# Reading a minibinder's interface with a Panacea domain protein

The starting design is a 91-residue helical minibinder set against a bacterial Antitoxin SocA-like Panacea domain-containing protein. Every structure and binding outcome here comes from computation rather than experiment.

Target sequence: MIQINQACDYIIFRLKVEGESQLNHLKLQKLLYYVQSWHLAFYGEPFFNGKFQAWVHGPVNRAIYNRFKDSKYMYTTINTSDLMEPEIVKTLDGDSKEHIDSVLEVYAGYSDTELEAKTHAETPWIDARKGYEPFQRCEVELDESTITRYYKARL

Starting binder: SKPEIMLREAGDKGSPELRAELLALAKFFYNAGVHLDKQGKELGDEDNEERNAEIDMLLRKAIDFLKSYNLAPALFKEVLAYYRRWRRRRQ

Backbone model:
């Protein structure tokens, strides 16, 4: 199990240093969510320490939100200057990099709005929103057992 | 295998199902933004910074979602016109 900020820095590095992909805070949150979700599906255990809450805009990790909250909009561009650990590529283990790379191969090609739309259509987010109005603020955590079952069913 | 599963998951990009969800969310965000705007008028509190930030974000999201695949050109024009009028009232 790694720290969520290590996964975050690796994604930033891959998309902004080694790639030319558009990356904003919203897209970063969704990519982290899919990294965790598919690790639960493939290996039965979380990839990093972190829960996602059922925000109006899809699953959001509060620690990552707080890391970037001085960006006024979820659409603010993430750049290499936002790295906490610039040497992340050298310090992260090979199995962890391979997992993140596999998820990025699928999901990094989607736009931030497409990723949000996908998470809104999926059971883990929908279930966590039960009892809330569509635009109501919600901080209920997505259930990891539900995440595991949902993505395992897609294997 | 993991590579085969990941390749299959990539095939959802641009699908009719994804396009339908993008449109549904665009309508949701637009309606939510309009609802909050009407609420501010009814309360006589149209200068509430927190509500105005939320309206701006919701209307911008609706616009961005509608740009995806040119889903609903007539609705896009409507939402954009609403957003521009709302912005002028906030100046």
């Amino acid at each position: 199990m790694i720290q969520i900020n290590q996964a975050c820095d690796y994604i930033i590095f891959r998309l902004k240093v080694e790639g030319e992909s558009q990356l904003n805070h919203l897209k970063l949150q969704k990519l982290l969510y899919y990294v965790q979700s598919w690790h639960l599906a493939f290996y039965g255990e979380p990839f990093f320490n972190g829960k996602f809450q059922a925000w109006v805009h899809g699953p959001v990790n509060r620690a990552i939100y707080n890391r970037f909250k001085d960006s006024k909009y979820m659409y603010t561009t993430i750049n290499t200057s936002d790295l906490m650990e610039p040497e992340i590529v050298k310090t992260l283990d090979g199995d962890s990099k391979e997992h993140i790379d596999s998820v990025l191969e699928v999901y990094a090609g989607y736009s931030d709005t497409e990723l949000e739309a996908k998470t809104h259509a999926e059971t883990p987010w929908i279930d966590a929103r039960k009892g809330y109005e569509p635009f109501q603020r919600c901080e209920v955590e997505l259930d990891e057992s539900t995440i595991t079952r949902y993505y395992k069913a897609r294997l | 295998s993991k590579p085969e599963i990941m390749l299959r998951e990539a095939g959802d990009k641009g699908s009719p199902e994804l396009r339908a969800e993008l449109l549904a969310l665009a309508k949701f965000f637009y309606n939510a933004g309009v609802h909050l705007d009407k609420q501010g008028k009814e309360l006589g509190d149209e200068d509430n910074e927190e509500r105005n930030a939320e309206i701006d974000m919701l209307l911008r999201k609706a616009i961005d979602f509608l740009k995806s695949y040119n889903l609903a050109p007539a609705l896009f024009k409507e939402v954009l016109a609403y957003y521009r009028r709302w912005r002028r009232r906030r100046q």

The binder's helix 1 lies across a hydrophobic patch formed by target W38, F42 and V106. A loop then passes target Y110, helix 2 runs from target A117 toward F135, and helix 3 sits by target H57 and T113. Each variant is made from, and compared with, the best design so far, called the working design.

## Helix 1 and the adjoining loop

Problem: Is the interaction with the target likely to be reinforced by K2H in helix 1 together with L25F in helix 2?

Solution: No, it is predicted to be badly undermined, and the starting design stays. Binder K2 rests on target F42 and hydrogen-bonds to Y43 and H99, while binder L25 fits against target A117 and H120. Histidine may lack the reach, or phenylalanine may be too bulky, but the variant cannot be placed reliably and neither replacement can be blamed alone.

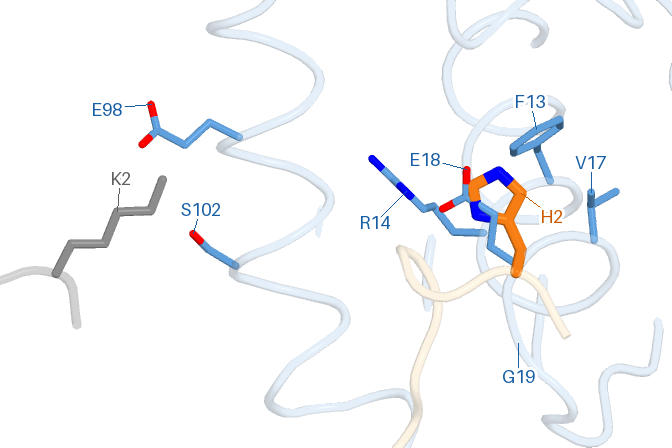
K2H, overlaid on the earlier pose near target E98 and S102, with the old side chain gray, the new one orange and target residues blue. Dashes in these pictures mark polar contacts in a single prediction; the text follows the consensus of the predictions, so the two can differ.

Problem: Is binding preserved with L7R in helix 1?

Solution: Preserved and greatly improved, by prediction. Leucine has no lasting contact, whereas arginine forms a salt bridge with target E105 and leans on V106. Its long stem and positive tip plausibly suit a spot where hydrophobic surface borders an acid. This becomes the working design.

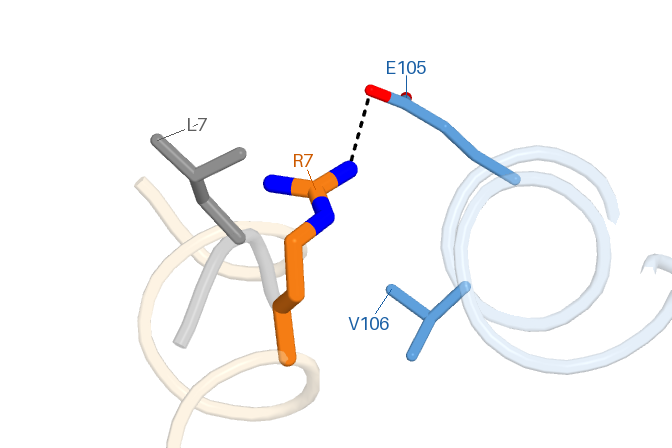
L7R beside target E105 and V106.

Problem: What is the best estimate for D12G in the loop: does it strengthen, weaken or preserve binding?

Solution: It strengthens binding, by this estimate, and is carried forward. Although D12 pairs with target K118 in the starting model, in the working design it only grazes target Y110, as does glycine. The contacts do not explain the gain, though glycine may let the loop turn more easily.

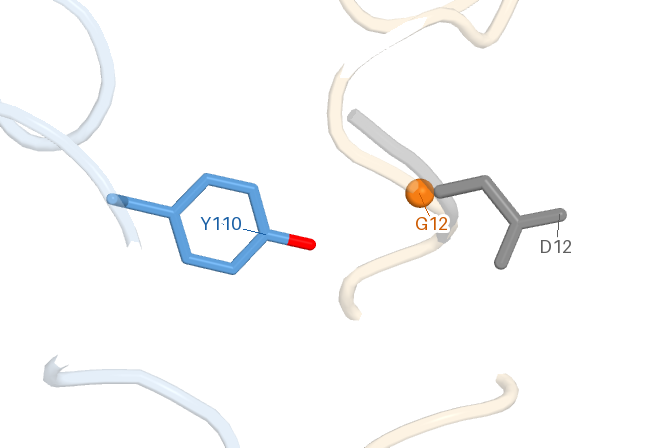
D12G beside target Y110.

## The hydrophobic patch and the surface around target Y110

Problem: Does M6W in helix 1, combined with L18R in helix 2, weaken the interaction?

Solution: Yes, the modelled interaction weakens sharply, and the pair is dropped. Tryptophan keeps most of methionine's partners but loses target Y107, and binder R7 loses its salt bridge. Arginine gives up leucine's packing against target Y110 and E114 and puts a positive charge near target K118. Crowding and repulsion could both contribute.

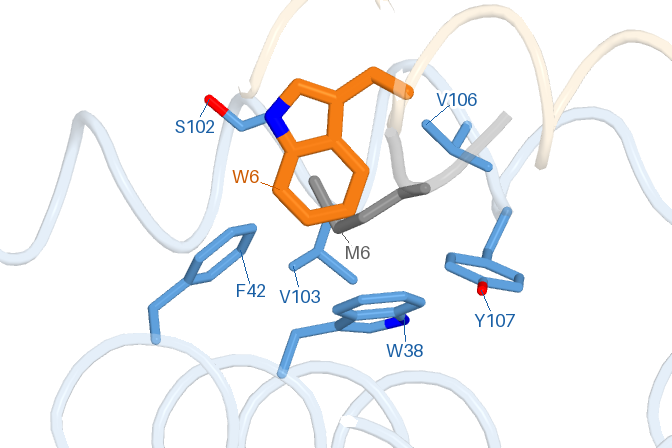
M6W among target W38, F42, V106 and Y107.

Problem: Is M6L alone likely to reinforce the interaction?

Solution: No, it is predicted to undermine it, so methionine stays. Leucine still meets target W38, F42 and S102 but misses V103, V106 and Y107. Binder P3 also loses its packing, and R7 its salt bridge. Being hydrophobic is apparently not enough here without a suitable shape.

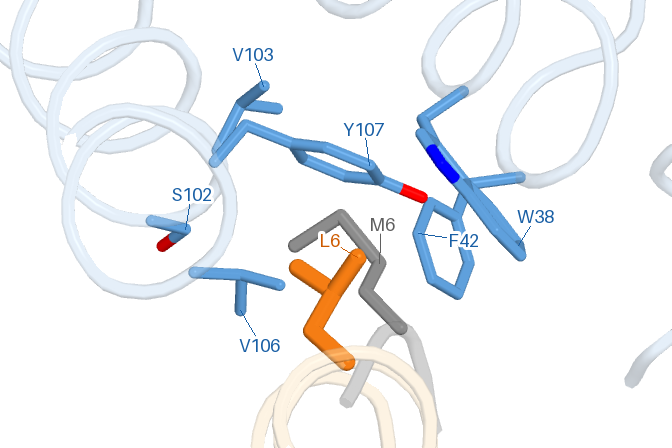
M6L among target W38, F42, S102, V103, V106 and Y107.

Problem: Is binding preserved in the K13Y loop variant?

Solution: No, predicted binding is reduced, and lysine stays. Binder K13 hydrogen-bonds to the backbone of target G109, lies against Y110 and forms a salt bridge with E114. Tyrosine finds no stable partner, suggesting that this site suits a flexible, positively charged side chain.

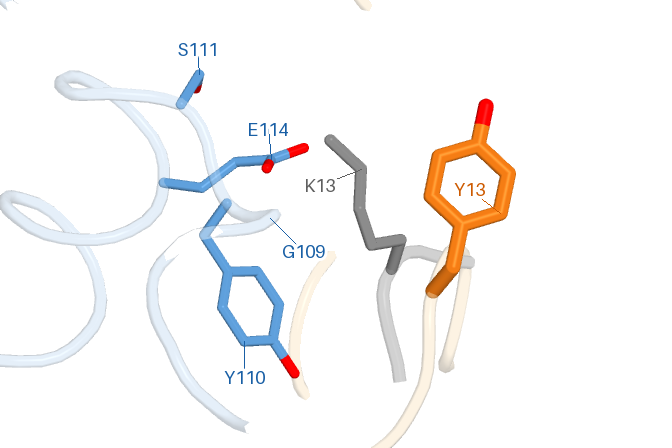
K13Y near target G109, Y110 and E114.

## Helices 2 and 3

Problem: Would A32F in helix 2 be expected to strengthen, weaken or preserve binding?

Solution: It is expected to strengthen binding, and it joins the working design. Alanine touches only target F135, while phenylalanine also reaches V56. Several other contacts shift too, but the likeliest explanation is that the ring covers hydrophobic loop surface that a methyl group cannot.

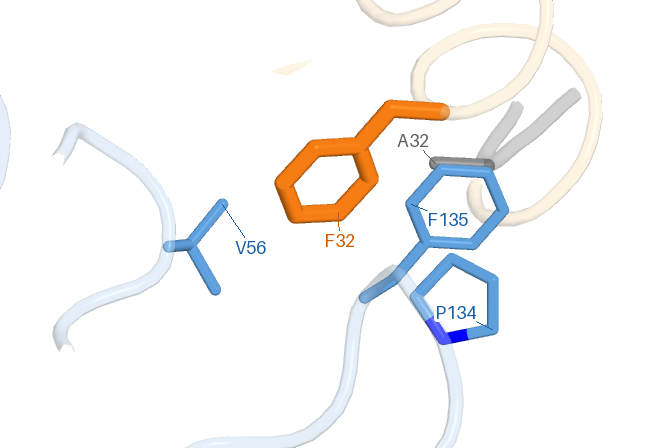
A32F beside target V56, P134 and F135.

Problem: Do E21A in helix 2 and I in place of F in helix 3, F65I, together weaken the interaction?

Solution: No, the computed interaction tightens, and both are kept. Alanine retains glutamate's contact with target A117 but lets go of K118 and A121. Isoleucine sits against target T113 just as phenylalanine does. These contacts offer no clear reason for the gain, and the credit cannot be assigned to either replacement.

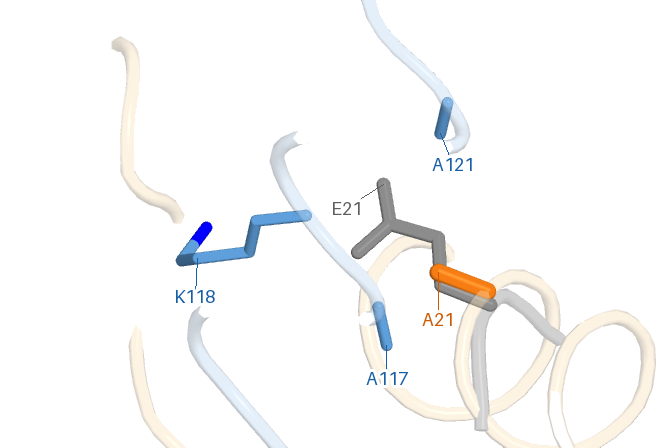
E21A near target A117, K118 and A121.

## The face of helix 1 opposite target W38

Problem: Is the interaction likely to be reinforced by M6I?

Solution: No, it is predicted to stay much as it is, and the working design keeps methionine. Isoleucine meets the same target residues: W38, F42, S102, V103, V106 and Y107. Since leucine is the same size yet fares worse, the position of the branch seems to matter.

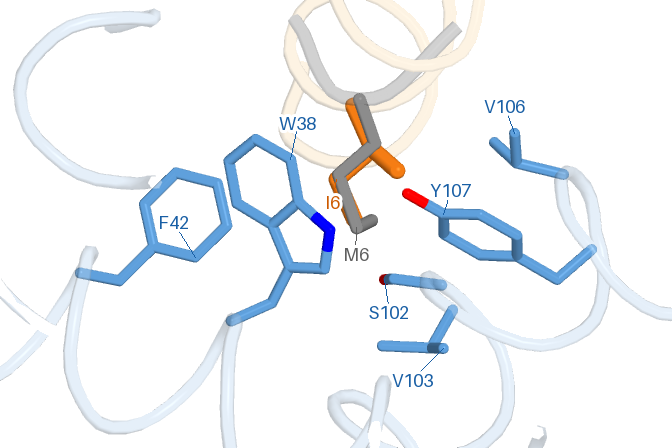
M6I among target W38, F42, V103, V106 and Y107.

Problem: Is binding preserved in the M6V variant?

Solution: No, modelled binding is reduced, so valine is set aside. It makes no consistent contact with the patch, and the helix around it loosens: binder K2 loses its hydrogen bond to target Y43, and binder I5 leaves target L155. Valine branches like isoleucine but is a carbon smaller, probably too short to anchor here.

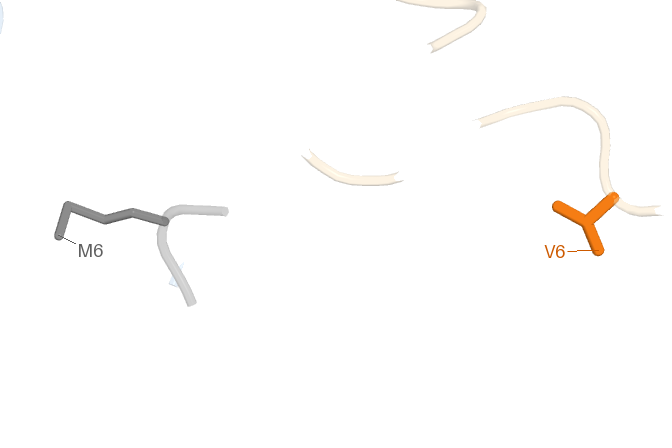
M6V, with the earlier binder overlaid on the new pose.

Problem: Does E9Y strengthen, weaken or preserve binding, as best we can estimate?

Solution: It preserves binding, by this estimate, and is not adopted. Glutamate touches target W38 and forms a salt bridge with R154, but sits near the like-charged E122. Tyrosine keeps the packing and hydrogen-bonds to target E122 and Y150. The new bonds and relieved repulsion may roughly offset the lost salt bridge.

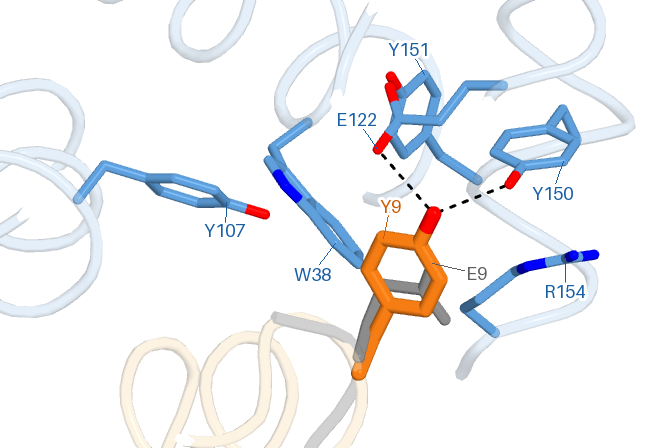
E9Y among target W38, E122, Y150 and R154.

Problem: Does E9A weaken the interaction?

Solution: No, the predicted interaction is essentially unaffected, and glutamate stays. Alanine still touches target W38 and R154, with neither the salt bridge nor the repulsion. Three quite different side chains fare alike, suggesting that polar contacts here bring little net benefit.

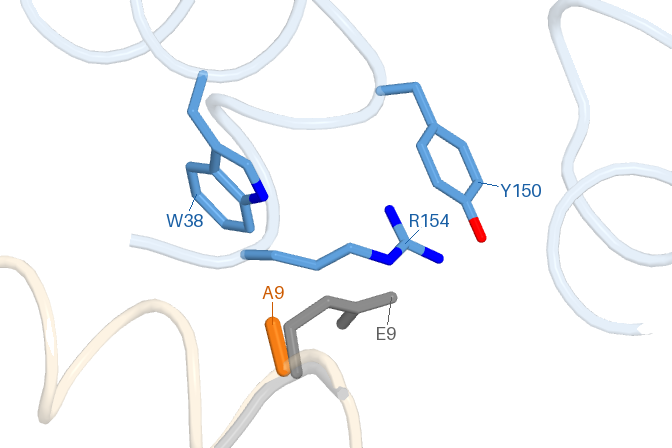
E9A near target W38, Y150 and R154.

## Along helix 2 and the end of helix 1

Problem: Is D37E in helix 2 likely to reinforce the interaction?

Solution: No, it is expected to leave it as is, so aspartate remains. Neither acid engages the target in a sustained way, and an extra carbon with the same charge presumably changes little.

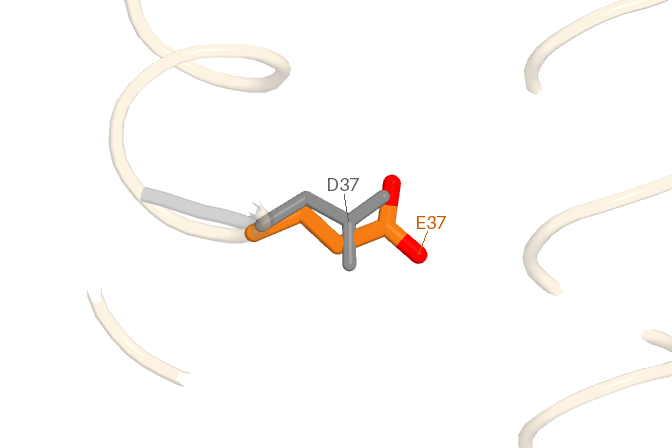
D37E, with no target residue close enough to draw.

Problem: Is binding preserved with A21V in helix 2?

Solution: Yes, predicted binding is essentially preserved, and alanine stays. Valine keeps the contact with target A117 and adds A121. Glutamate also reaches that residue, so touching it seems to be worth little.

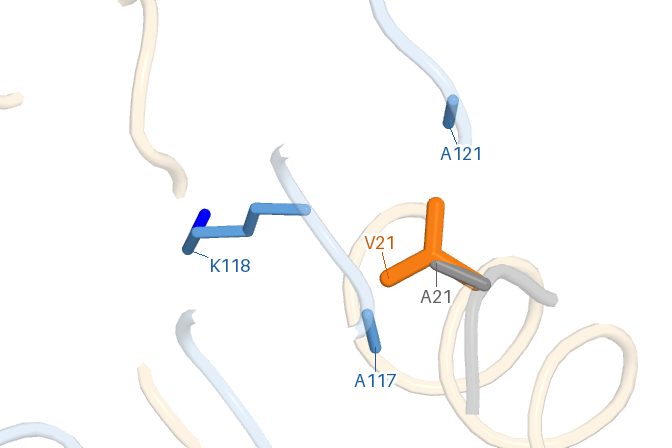
A21V near target A117, K118 and A121.

Problem: Should we expect A10E, at the end of helix 1, to strengthen, weaken or preserve binding?

Solution: It preserves binding, by this estimate, and the working design is unchanged. Alanine nestles against target Y107 and Y110, with backbone hydrogen bonds to Y110 and K118. Glutamate hydrogen-bonds to both tyrosines and forms salt bridges with target K118 and R154. However, binder E9 loses its own bridge to target R154 and its contact with W38, so the result may be an even trade.

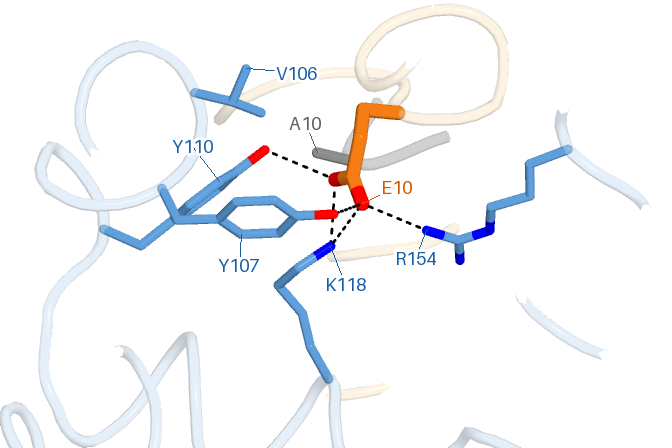
A10E among target Y107, Y110, K118 and R154.

## The whole interface

The best design carries L7R, D12G, E21A, A32F and F65I. It is predicted to bind far better than the start, with a confidently modelled interface.

Final binder: SKPEIMRREAGGKGSPELRAALLALAKFFYNFGVHLDKQGKELGDEDNEERNAEIDMLLRKAIDILKSYNLAPALFKEVLAYYRRWRRRRQ

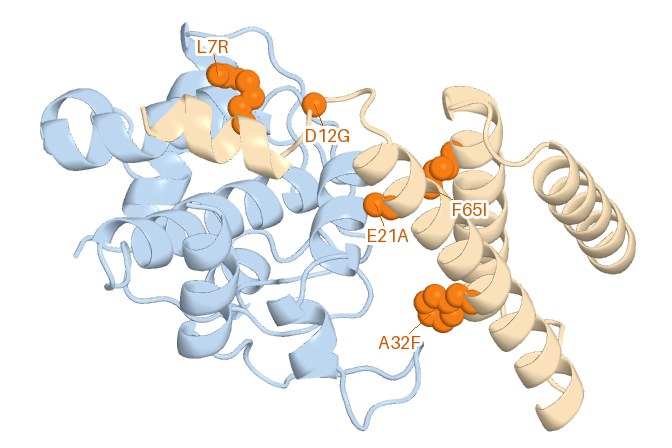
The final complex, with the target pale blue, the binder pale orange and side chains that differ from the start as orange spheres.

On helix 1, the predictions favor methionine or isoleucine at binder position 6, spanning the target's patch from W38 to Y107, and arginine at 7 to pair with target E105. In the loop they favor glycine at 12 and lysine at 13, the latter reaching target E114. On helix 2 they favor phenylalanine at 32, against target V56 and F135. A small side chain at 21 with isoleucine at 65 also does well, though only as a tested combination.

The predictions argue against leucine or valine at 6, tyrosine at 13, and the pairs K2H with L25F and M6W with L18R, so keeping binder K2, L18 and L25 is the cautious choice. Binder positions 9, 10 and 37 tolerate the replacements tried, and extra polar contacts at 9 and 10 bring no clear predicted gain.